Nanobody substitutions against a phosphoribosyltransferase

The target was a phosphoribosyltransferase from the Terrabacteria group.

Target sequence: MKLLSEEEIGFKDKKIFKLSWENFECFADVIVKDIMSNNLHLEEVCLLGTARGALPLLTYVSHQTGIRDISIMQLKMTDSDTPFDYGEVSVLLKSLRDEFTKFIVLEDIIYKGQTVGEIQKELKKENKKIVEIYSLVIDEGYDNKLITIPIKSVSIIEKEKWVIFPWENNEINYNNDLNL

Starting nanobody, numbered sequentially along the chain: QVQLQESGGGLVQAGGSLRLSCAASGHTDIIKEYGWFRQAPGKEREFVGAIRWRSGSTSYADSVKDRFTISRDNAKNTVYLEMNNLKPEDTAVYYCAASRFYDGLNDIEGGADYWGQGTQVTVSS

Structure prediction before any mutation:
Amino acid sequence: MKLLSEEEIGFKDKKIFKLSWENFECFADVIVKDIMSNNLHLEEVCLLGTARGALPLLTYVSHQTGIRDISIMQLKMTDSDTPFDYGEVSVLLKSLRDEFTKFIVLEDIIYKGQTVGEIQKELKKENKKIVEIYSLVIDEGYDNKLITIPIKSVSIIEKEKWVIFPWENNEINYNNDLNL
Amino acid sequence: QVQLQESGGGLVQAGGSLRLSCAASGHTDIIKEYGWFRQAPGKEREFVGAIRWRSGSTSYADSVKDRFTISRDNAKNTVYLEMNNLKPEDTAVYYCAASRFYDGLNDIEGGADYWGQGTQVTVSS
């Protein structure tokens, strides 16, 4: 089964790949199974997802693992001259569960790891730590030496290709002026 | 359910070459990356290099770049570490590792799901 659509959309000379709801479920289930099989005491762990893109994964993993304690962080990124590379990253909102010190981070996609880097920084300020990082997709060219926890990504995409997740379908239709 | 067995270690003179093998067996369909780590006596285990199984693309620690090469034989479910221009500081127990995830094997410890028992490499002056 093909996990990513080979639909090519001309966006700054980059290909765009579409992830189906079926792909999402398959990838997320790999993450769920790994969480359920590792040696963590799950009652001591909080799930952390970034708004908006990781929230579907956060909700799915929470229900499938039974880890009810969640935290959310919303980050602000400024545009940059380089596609797939954010300018500045800052925190717009965070809702961290005070009683937890151990966090599993869930991401939809990691290109340069700037969001994970900000999460790592913010948790460290509150004497909290990341115990696992999961993503649905990672960019082939990912190389961020400031991230101190291994990233466990279910799938990989060619360097700097754009991924459209199934909850982003309206953005595809709204952006029909992309040069395909 | 994945077993890794290293072989090919031994004694070699400085400047020499050696090739290690890592044979994988069991439920290997779930493995995305294989890699090599090493540990000298009294030191922490360190990353040597990794290979993405499906694409064959490799990565290496700076200390072994240009001297070590990782390759694979799909038919044998085997990963190789070819070590050239060996130096006394390369003396260590070399471990094969495997990960069910992409980017699970790198300079950062803790990403490996399966480990071999290790094979000793000793480089004499």
């Amino acid at each position: 089964m093909k996990l990513l659509s080979e639909e090519e959309i001309g966006f700054k000379d980059k290909k765009i790949f579409k992830l189906s709801w079926e792909n999402f479920e398959c990838f997320a289930d790999v993450i769920v199974k790994d969480i359920m099989s590792n040696n963590l005491h799950l009652e001591e762990v909080c799930l952390l997802g970034t708004a908006r893109g990781a929230l579907p994964l956060l909700t799915y993993v929470s229900h499938q693992t039974g880890i009810r304690d969640i935290s959310i962080m919303q980050l602000k990124m400024t545009d940059s001259d380089t596609p797939f590379d954010y300018g500045e990253v800052s925190v717009l909102l965070k809702s961290l569960r005070d009683e937890f010190t151990k966090f599993i981070v869930l991401e939809d996609i990691i290109y340069k790891g700037q969001t994970v880097g900000e999460i790592q920084k913010e948790l460290k300020k509150e004497n909290k730590k990341i115990v696992e990082i999961y993503s649905l997709v990672i960019d082939e060219g990912y190389d961020n030496k400031l991230i101190t926890i291994p990233i466990k990504s279910v799938s990989i995409i060619e360097k700097e290709k754009w991924v459209i997740f199934p909850w982003e379908n309206n953005e595809i239709n709204y952006n029909n002026d992309l040069n395909l | 359910q994945v077993q890794l067995q290293e072989s090919g270690g031994g004694l070699v003179q400085a400047g020499g070459s050696l090739r290690l093998s890592c044979a994988a067996s069991g439920h290997t369909d779930i493995i995305k990356e294989y890699g090599w780590f090493r540990q000298a006596p009294g030191k922490e285990r360190e990353f040597v290099g990794a290979i993405r199984w499906r694409s064959g693309s490799t990565s290496y620690a700076d200390s072994v770049k240009d001297r070590f090469t990782i390759s694979r034989d799909n038919a044998k479910n085997t990963v190789y570490l070819e070590m050239n221009n060996l130096k006394p500081e390369d003396t260590a127990v070399y471990y094969c590792a495997a990960s069910r995830f992409y980017d699970g094997l790198n300079d950062i410890e803790g990403g490996a799901d399966y480990w071999g028992q290790g094979t000793q490499v000793t480089v004499s002056s």

All structures and outcomes here were computed by a structural model, so they are plausible predictions that no experiment has checked.

1. The first trial made D103T in the nanobody's CDR3, where Asp103 had rested against the target's Ile138 and Tyr142. Computed binding went up sharply, and this design became the current lead. Thr103 only grazed the target's Ile151, but the nanobody shifted: its Ser57 gained a hydrogen bond to the target's Glu140, its Asp107 settled on Pro150, and its Ile108 left Thr148. Replacing a carboxylate with a small neutral group beside a largely hydrophobic patch probably allowed a better fit.

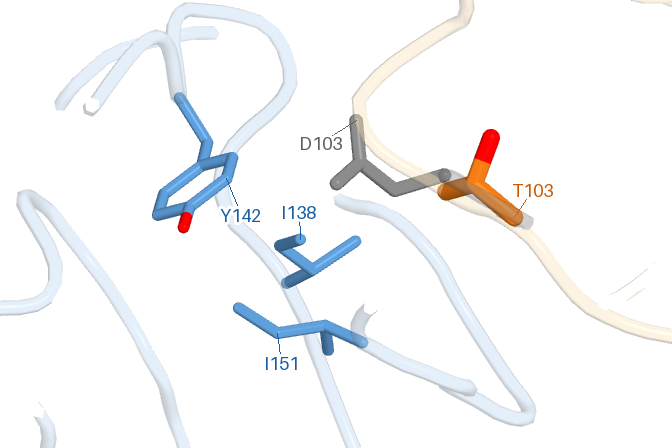
D103T near Ile138, Tyr142 and Ile151, with the old side chain in gray, the new one in orange and target residues in blue. In every panel, a dashed line is a polar contact in that particular model; some don't hold up in repeat predictions, and the text doesn't count them.

2. R52P in CDR2 was combined with G104N and G111S in CDR3. Arg52 had hydrogen-bonded to the backbone of the target's Glu140 and leaned on Ile156, while the glycines had brushed its Tyr142 and Lys152, respectively. The variant ranked far worse. The pose moved, and Pro52 made no lasting contact. Asn104 reached the target's Tyr142, Pro150 and Ile149 backbone, and Ser111 met Lys152, but these gains may not have made up for the missing arginine.

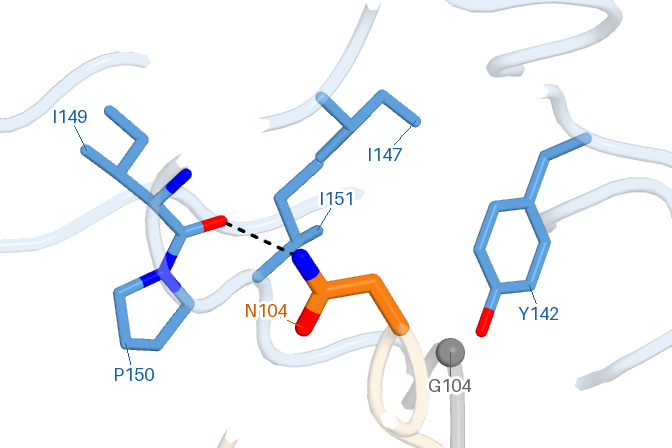
G104N with the target's Tyr142, Ile149 and Pro150.

3. Next came R100K, Y102L and G111P, all in CDR3. Arg100 had formed a salt bridge with the target's Asp34, and Gly111 had skimmed Lys152. Tyr102 had made a backbone-to-backbone hydrogen bond with the target's Ser153 and lain along Val154, Ser155 and Ile156. Predicted affinity fell steeply, and the model could not place the nanobody reliably. A shorter cation, a lost ring or a stiffer loop could each have contributed.

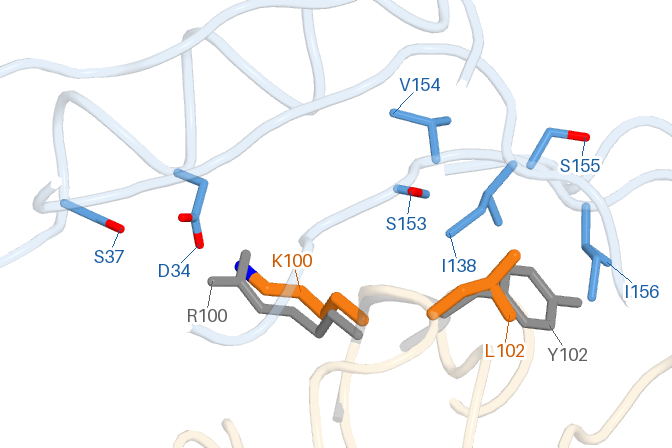
Y102L and R100K near the target's Asp34 and Ser153 to Ile156.

4. I30T, K32R and E33Q changed CDR1, whose Lys32 had just reached the target's Val154; Ile30 and Glu33 had no stable contacts. The result was a better predicted binder, and all three substitutions entered the current lead. Their own contacts were unchanged, but the nanobody's Thr103 gained a hydrogen bond to the backbone of the target's Ile151, while its Asp107 eased off Pro150. The benefit may have been indirect and could not be assigned to one substitution.

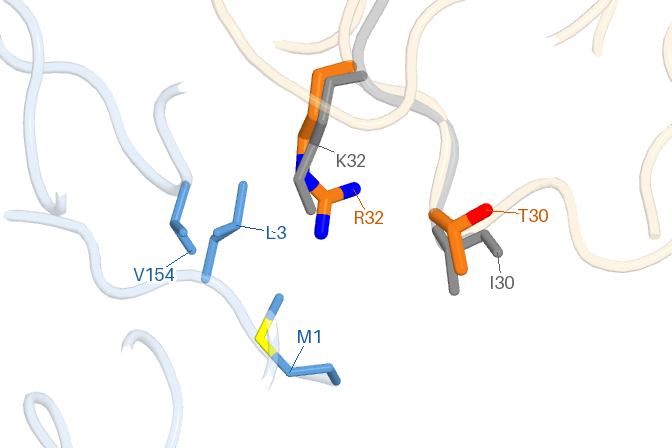
K32R and I30T with the target's Met1, Leu3 and Val154.

5. F101T, D107V and G111D were tried together in CDR3. Phe101 had nestled among the target's Val30, Asp34, Tyr134 and Lys152 to Val154. Asp107 had lightly touched the target's Tyr142 and Pro150, and Gly111 its Pro150. The set was predicted to be severely damaging, and no dependable binding position emerged. Threonine was probably too small to fill the ring's place, though the other substitutions may have shared the blame.

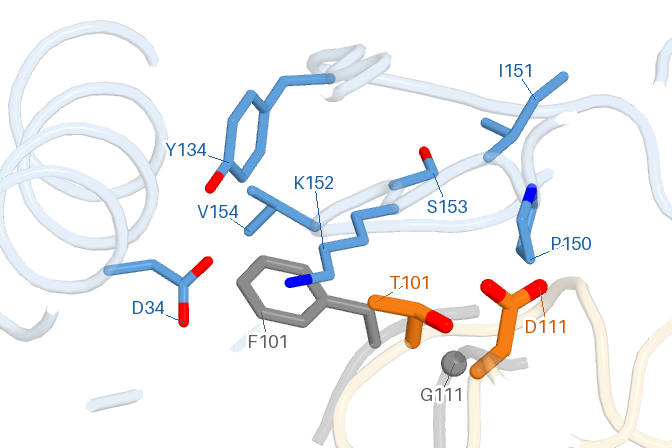
F101T and G111D, laid onto the earlier design's pose, near the target's Asp34, Tyr134 and Pro150 to Val154.

6. R32F placed an aromatic ring in CDR1, where Arg32 had made only glancing contact with the target's Val154. Computed binding dropped a long way, leaving the pose uncertain. So slight a contact did not explain the loss. The position may need a flexible or positively charged side chain.

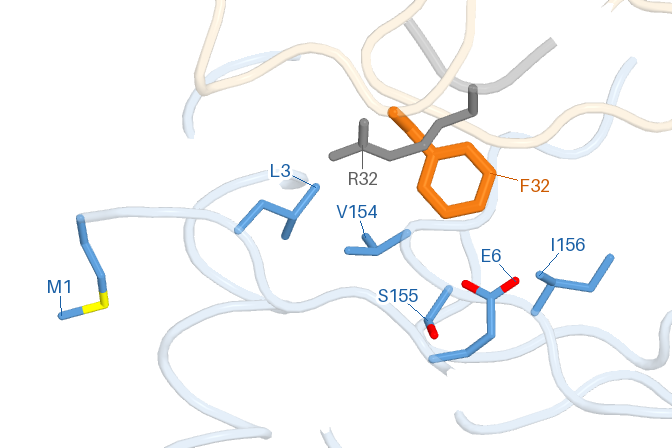
R32F near the target's Met1, Leu3, Glu6 and Val154.

7. R32K restored the original CDR1 lysine, alongside S99T and L105F in CDR3. Arg32 had grazed the target's Val154, while Ser99 and Leu105 had no persistent partners. Predicted affinity increased, and this became the current lead. Lys32 kept the light contact, Thr99 made none, and Phe105 brushed the target's Tyr142. The nanobody's Asn106 gained a hydrogen bond to the target's Asp143 and its Asp107 returned to Pro150, although Ser57 lost its bond to Glu140 and Arg100 came near the similarly charged Lys152. Together, the substitutions may have seated CDR3 more favorably.

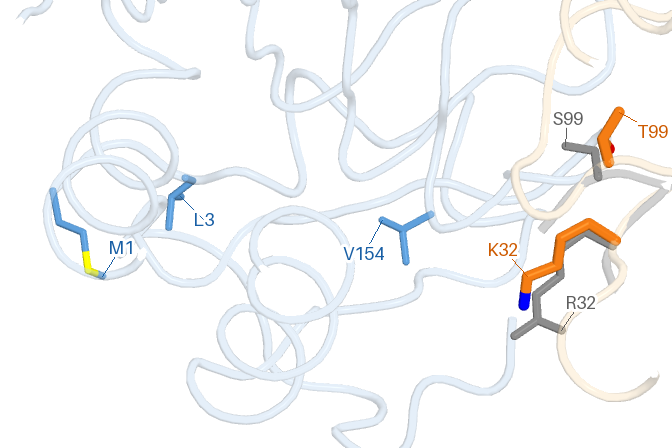
R32K and S99T with the target's Met1, Leu3 and Val154.

8. R52K exchanged one positive side chain for another in CDR2. Arg52 had lain against the target's Glu140 and Ile156 and hydrogen-bonded to the Glu140 backbone. The variant was a poorer predicted binder. Lys52 held on to Ile156 but lost Glu140, suggesting that arginine's reach and hydrogen-bonding guanidinium group mattered beyond its charge.

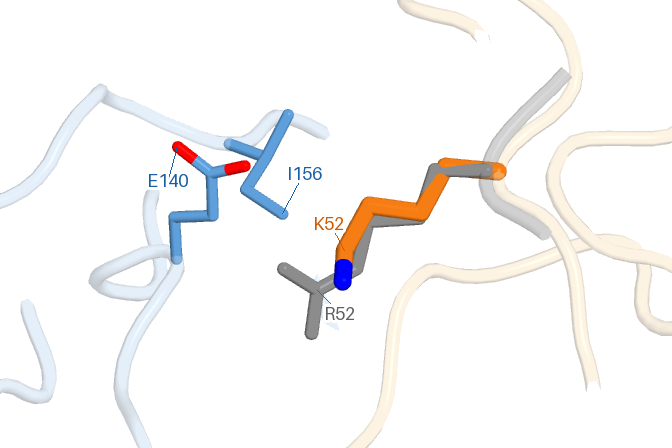
R52K beside the target's Glu140 and Ile156.

9. This trial joined S57P in CDR2 with F101L and D107S in CDR3. Ser57 had skimmed the target's Glu140, Phe101 had filled the site by Val30 and Tyr134, and Asp107 had hydrogen-bonded to Asn144 and touched Pro150. The design ranked much worse. Pro57 still skimmed Glu140, but Leu101 missed Val30 and Tyr134, and Ser107 lost Asn144. The nanobody's Thr103 and Asn106 also lost their bonds to the target's Ile151 and Asp143, which pointed to a general loosening of CDR3.

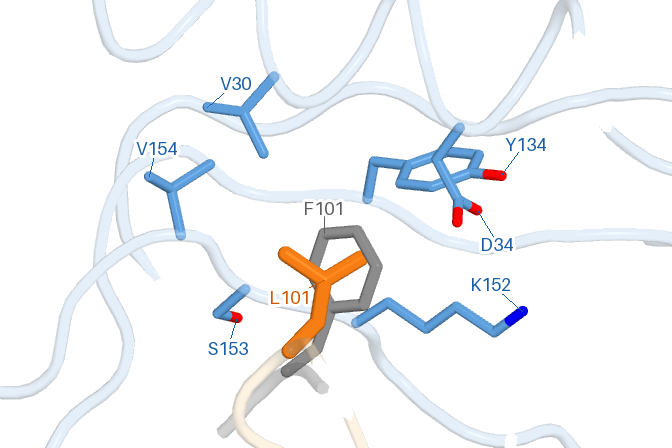
F101L among the target's Val30, Asp34, Tyr134 and Lys152 to Val154.

10. Y102Q altered the CDR3 tyrosine that had run along the target's strand from Ser153 to Ile156. Predicted affinity decreased greatly. Gln102 kept the backbone hydrogen bond to Ser153 and most neighbors, but no longer pressed on Val154. A flexible polar side chain probably covered this partly hydrophobic surface less well than a flat ring.

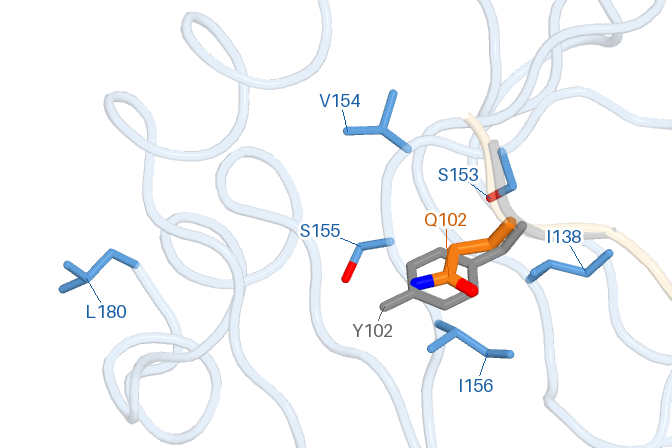
Y102Q along the target's Ser153 to Ile156.

11. K32R was tested alone in CDR1, where Lys32 had lightly met the target's Val154. It was predicted to be tolerated, ranking about level with the current lead, which kept its lysine. Arg32 added only a faint touch on the target's Met1. The two residues seemed interchangeable, so the gains in trials 4 and 7 more likely came from the accompanying substitutions.

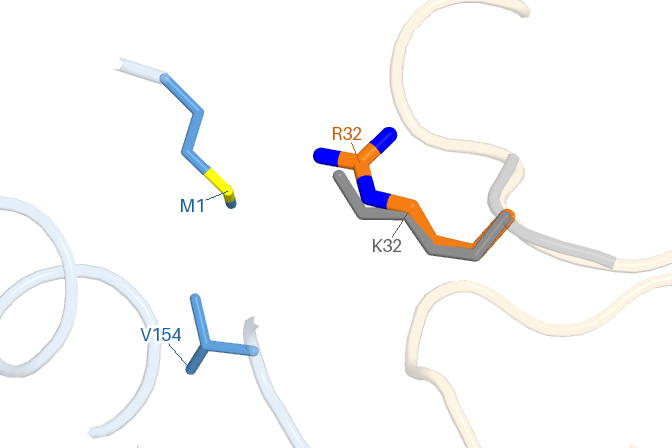
K32R beside the target's Met1 and Val154.

12. F101Q, Y102G and N106Y replaced three CDR3 side chains. Phe101 and Tyr102 had together covered the target's Lys152 to Ile156, and Asn106 had hydrogen-bonded to its Asp143 and the Asn144 backbone. This was a far poorer predicted binder, with no trustworthy pose. Losing both rings probably stripped out the center of the interface, and the effect of Tyr106 could not be separated.

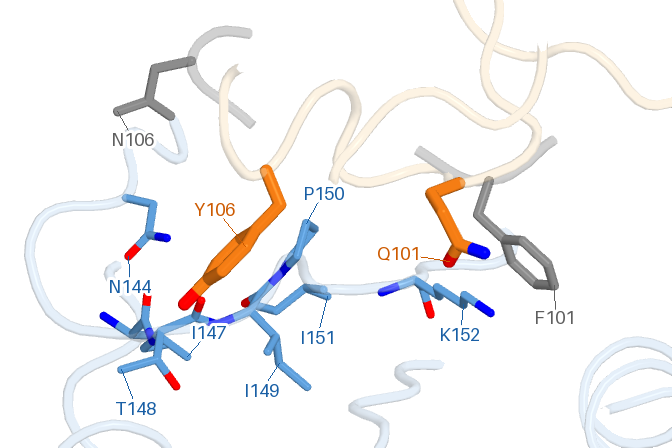
F101Q and N106Y, laid onto the earlier design's pose, near the target's Asn144 and Ile147 to Lys152.

13. F101L was then made by itself, at the CDR3 ring that had touched the target's Val30, Asp34, Tyr134 and Lys152 to Val154. Computed binding went down. Leu101 retained all of these except Val30. The nanobody's Thr103 lost its bond to the target's Ile151, and its Asp113 approached the negative Asp34, although its Arg100 moved clear of Lys152. Leucine apparently offered suitable chemistry but too little bulk. The larger drop in trial 9 hinted at an added cost from S57P or D107S.

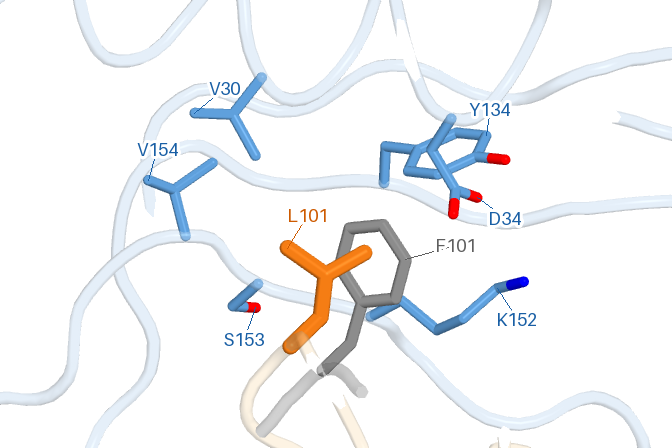
F101L with the target's Val30, Tyr134 and Val154.

14. R52S in CDR2 accompanied T103N and D107E in CDR3. The old residues had all made hydrogen bonds to the target: Arg52 to the Glu140 backbone, Thr103 to the Ile151 backbone, and Asp107 to Asn144. The combination was predicted to be highly damaging. In a shifted pose, Ser52 had no steady partner, and Asn103 sat against the target's Ile138 and Tyr142, as the original aspartate had. Glu107 found a salt bridge with the target's Lys145, but the nanobody's Asn106 lost its bond to Asp143. One new ion pair seemingly could not replace those hydrogen bonds.

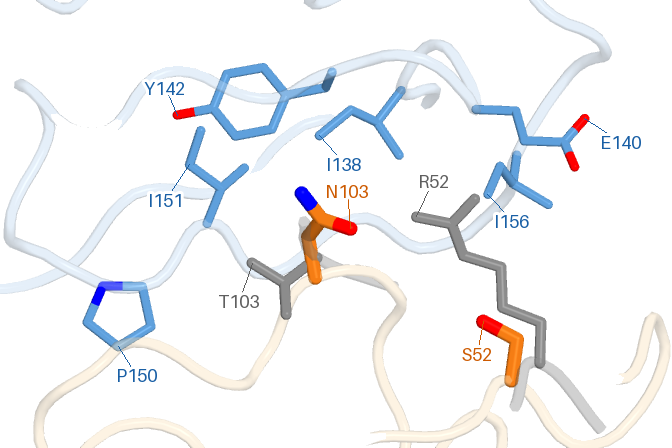
T103N and R52S near the target's Ile138, Glu140, Tyr142, Ile151 and Ile156.

15. R54K in CDR2 was paired with G104D and G111N in CDR3. Arg54 had no regular contact, Gly104 had brushed the target's Ile138 and Tyr142, and Gly111 its Pro150. Computed binding declined markedly. Lys54 remained unengaged and Asn111 rested on Pro150, while Asp104 landed near the target's Asp143, which lost its bond to the nanobody's Asn106. The nanobody's Asp113 also neared the target's Asp34. Charge repulsion was a plausible cause, as was the loss of two flexible glycines.

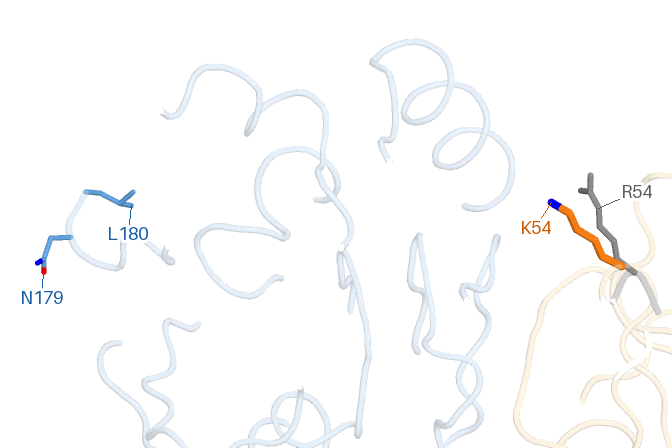
R54K with the target's Asn179 and Leu180.

16. S55Q in CDR2 came with Y102W and G104N in CDR3. Ser55 had no lasting contact, Tyr102 had lined the target's Ser153 to Ile156, and Gly104 had grazed its Ile138 and Tyr142. The variant ranked well below the current lead, a large loss. Gln55 just reached the target's Ile156, and Asn104 leaned on Tyr142. Trp102 kept the Ser153 bond but traded its packing against Val154 for a hydrogen bond to that residue's backbone. The contacts offered no clear explanation, though added bulk may have strained the loop.

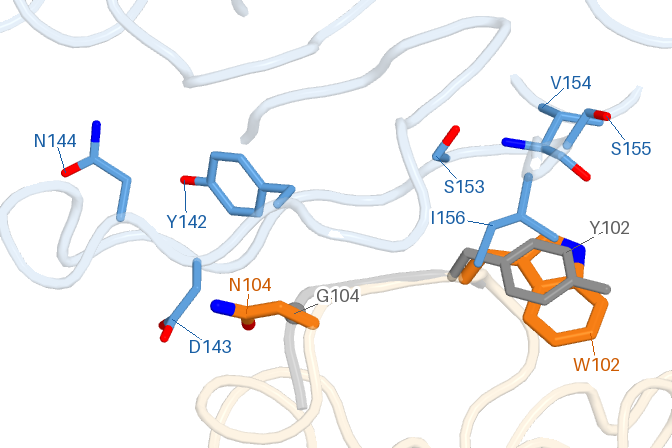
Y102W and G104N near the target's Tyr142, Asp143 and Ser153 to Ile156.

The best design overall came from trial 7 and carried I30T, E33Q, S99T, D103T and L105F. It was a far better predicted binder than the start, with a confidently modelled interface.

Final sequence: QVQLQESGGGLVQAGGSLRLSCAASGHTDTIKQYGWFRQAPGKEREFVGAIRWRSGSTSYADSVKDRFTISRDNAKNTVYLEMNNLKPEDTAVYYCAATRFYTGFNDIEGGADYWGQGTQVTVSS

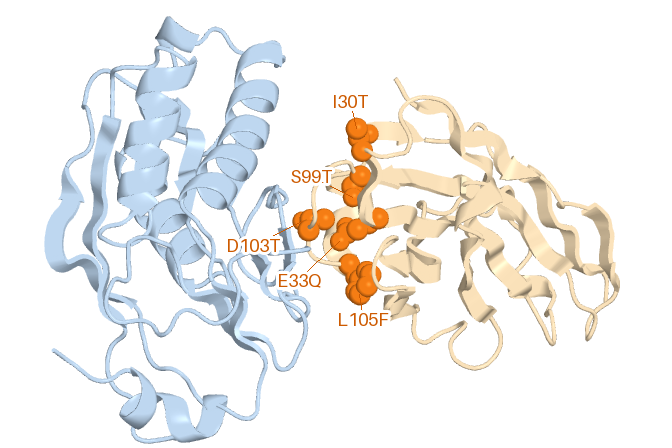
The final complex, with the target in pale blue, the nanobody in pale orange and side chains that differ from the start as orange spheres.

Against this target, the predictions favor an interface built around CDR3. At its center, the nanobody's Phe101 fills the site between the target's Val30, Tyr134 and Val154, and its Tyr102 covers Ser153 to Ile156 while pairing with the Ser153 backbone. Position 103 suits a small, neutral threonine that can bond to the target's Ile151 backbone. In CDR2, arginine at 52 links the target's Glu140 and Ile156, and in CDR1, position 32 accepts lysine or arginine. The nanobody's Arg100 pairs with the target's Asp34, and its Asn106 and Asp107 bond to Asp143 and Asn144, though these three were never varied alone.

The predictions argue against a smaller side chain at nanobody position 101, glutamine at 102, aspartate at 103, lysine at 52 and phenylalanine at 32. More tentatively, they favor keeping Gly104 and Gly111, which were replaced only in combinations that ranked far worse, and keeping new negative charge away from the target's Asp143 and Asp34.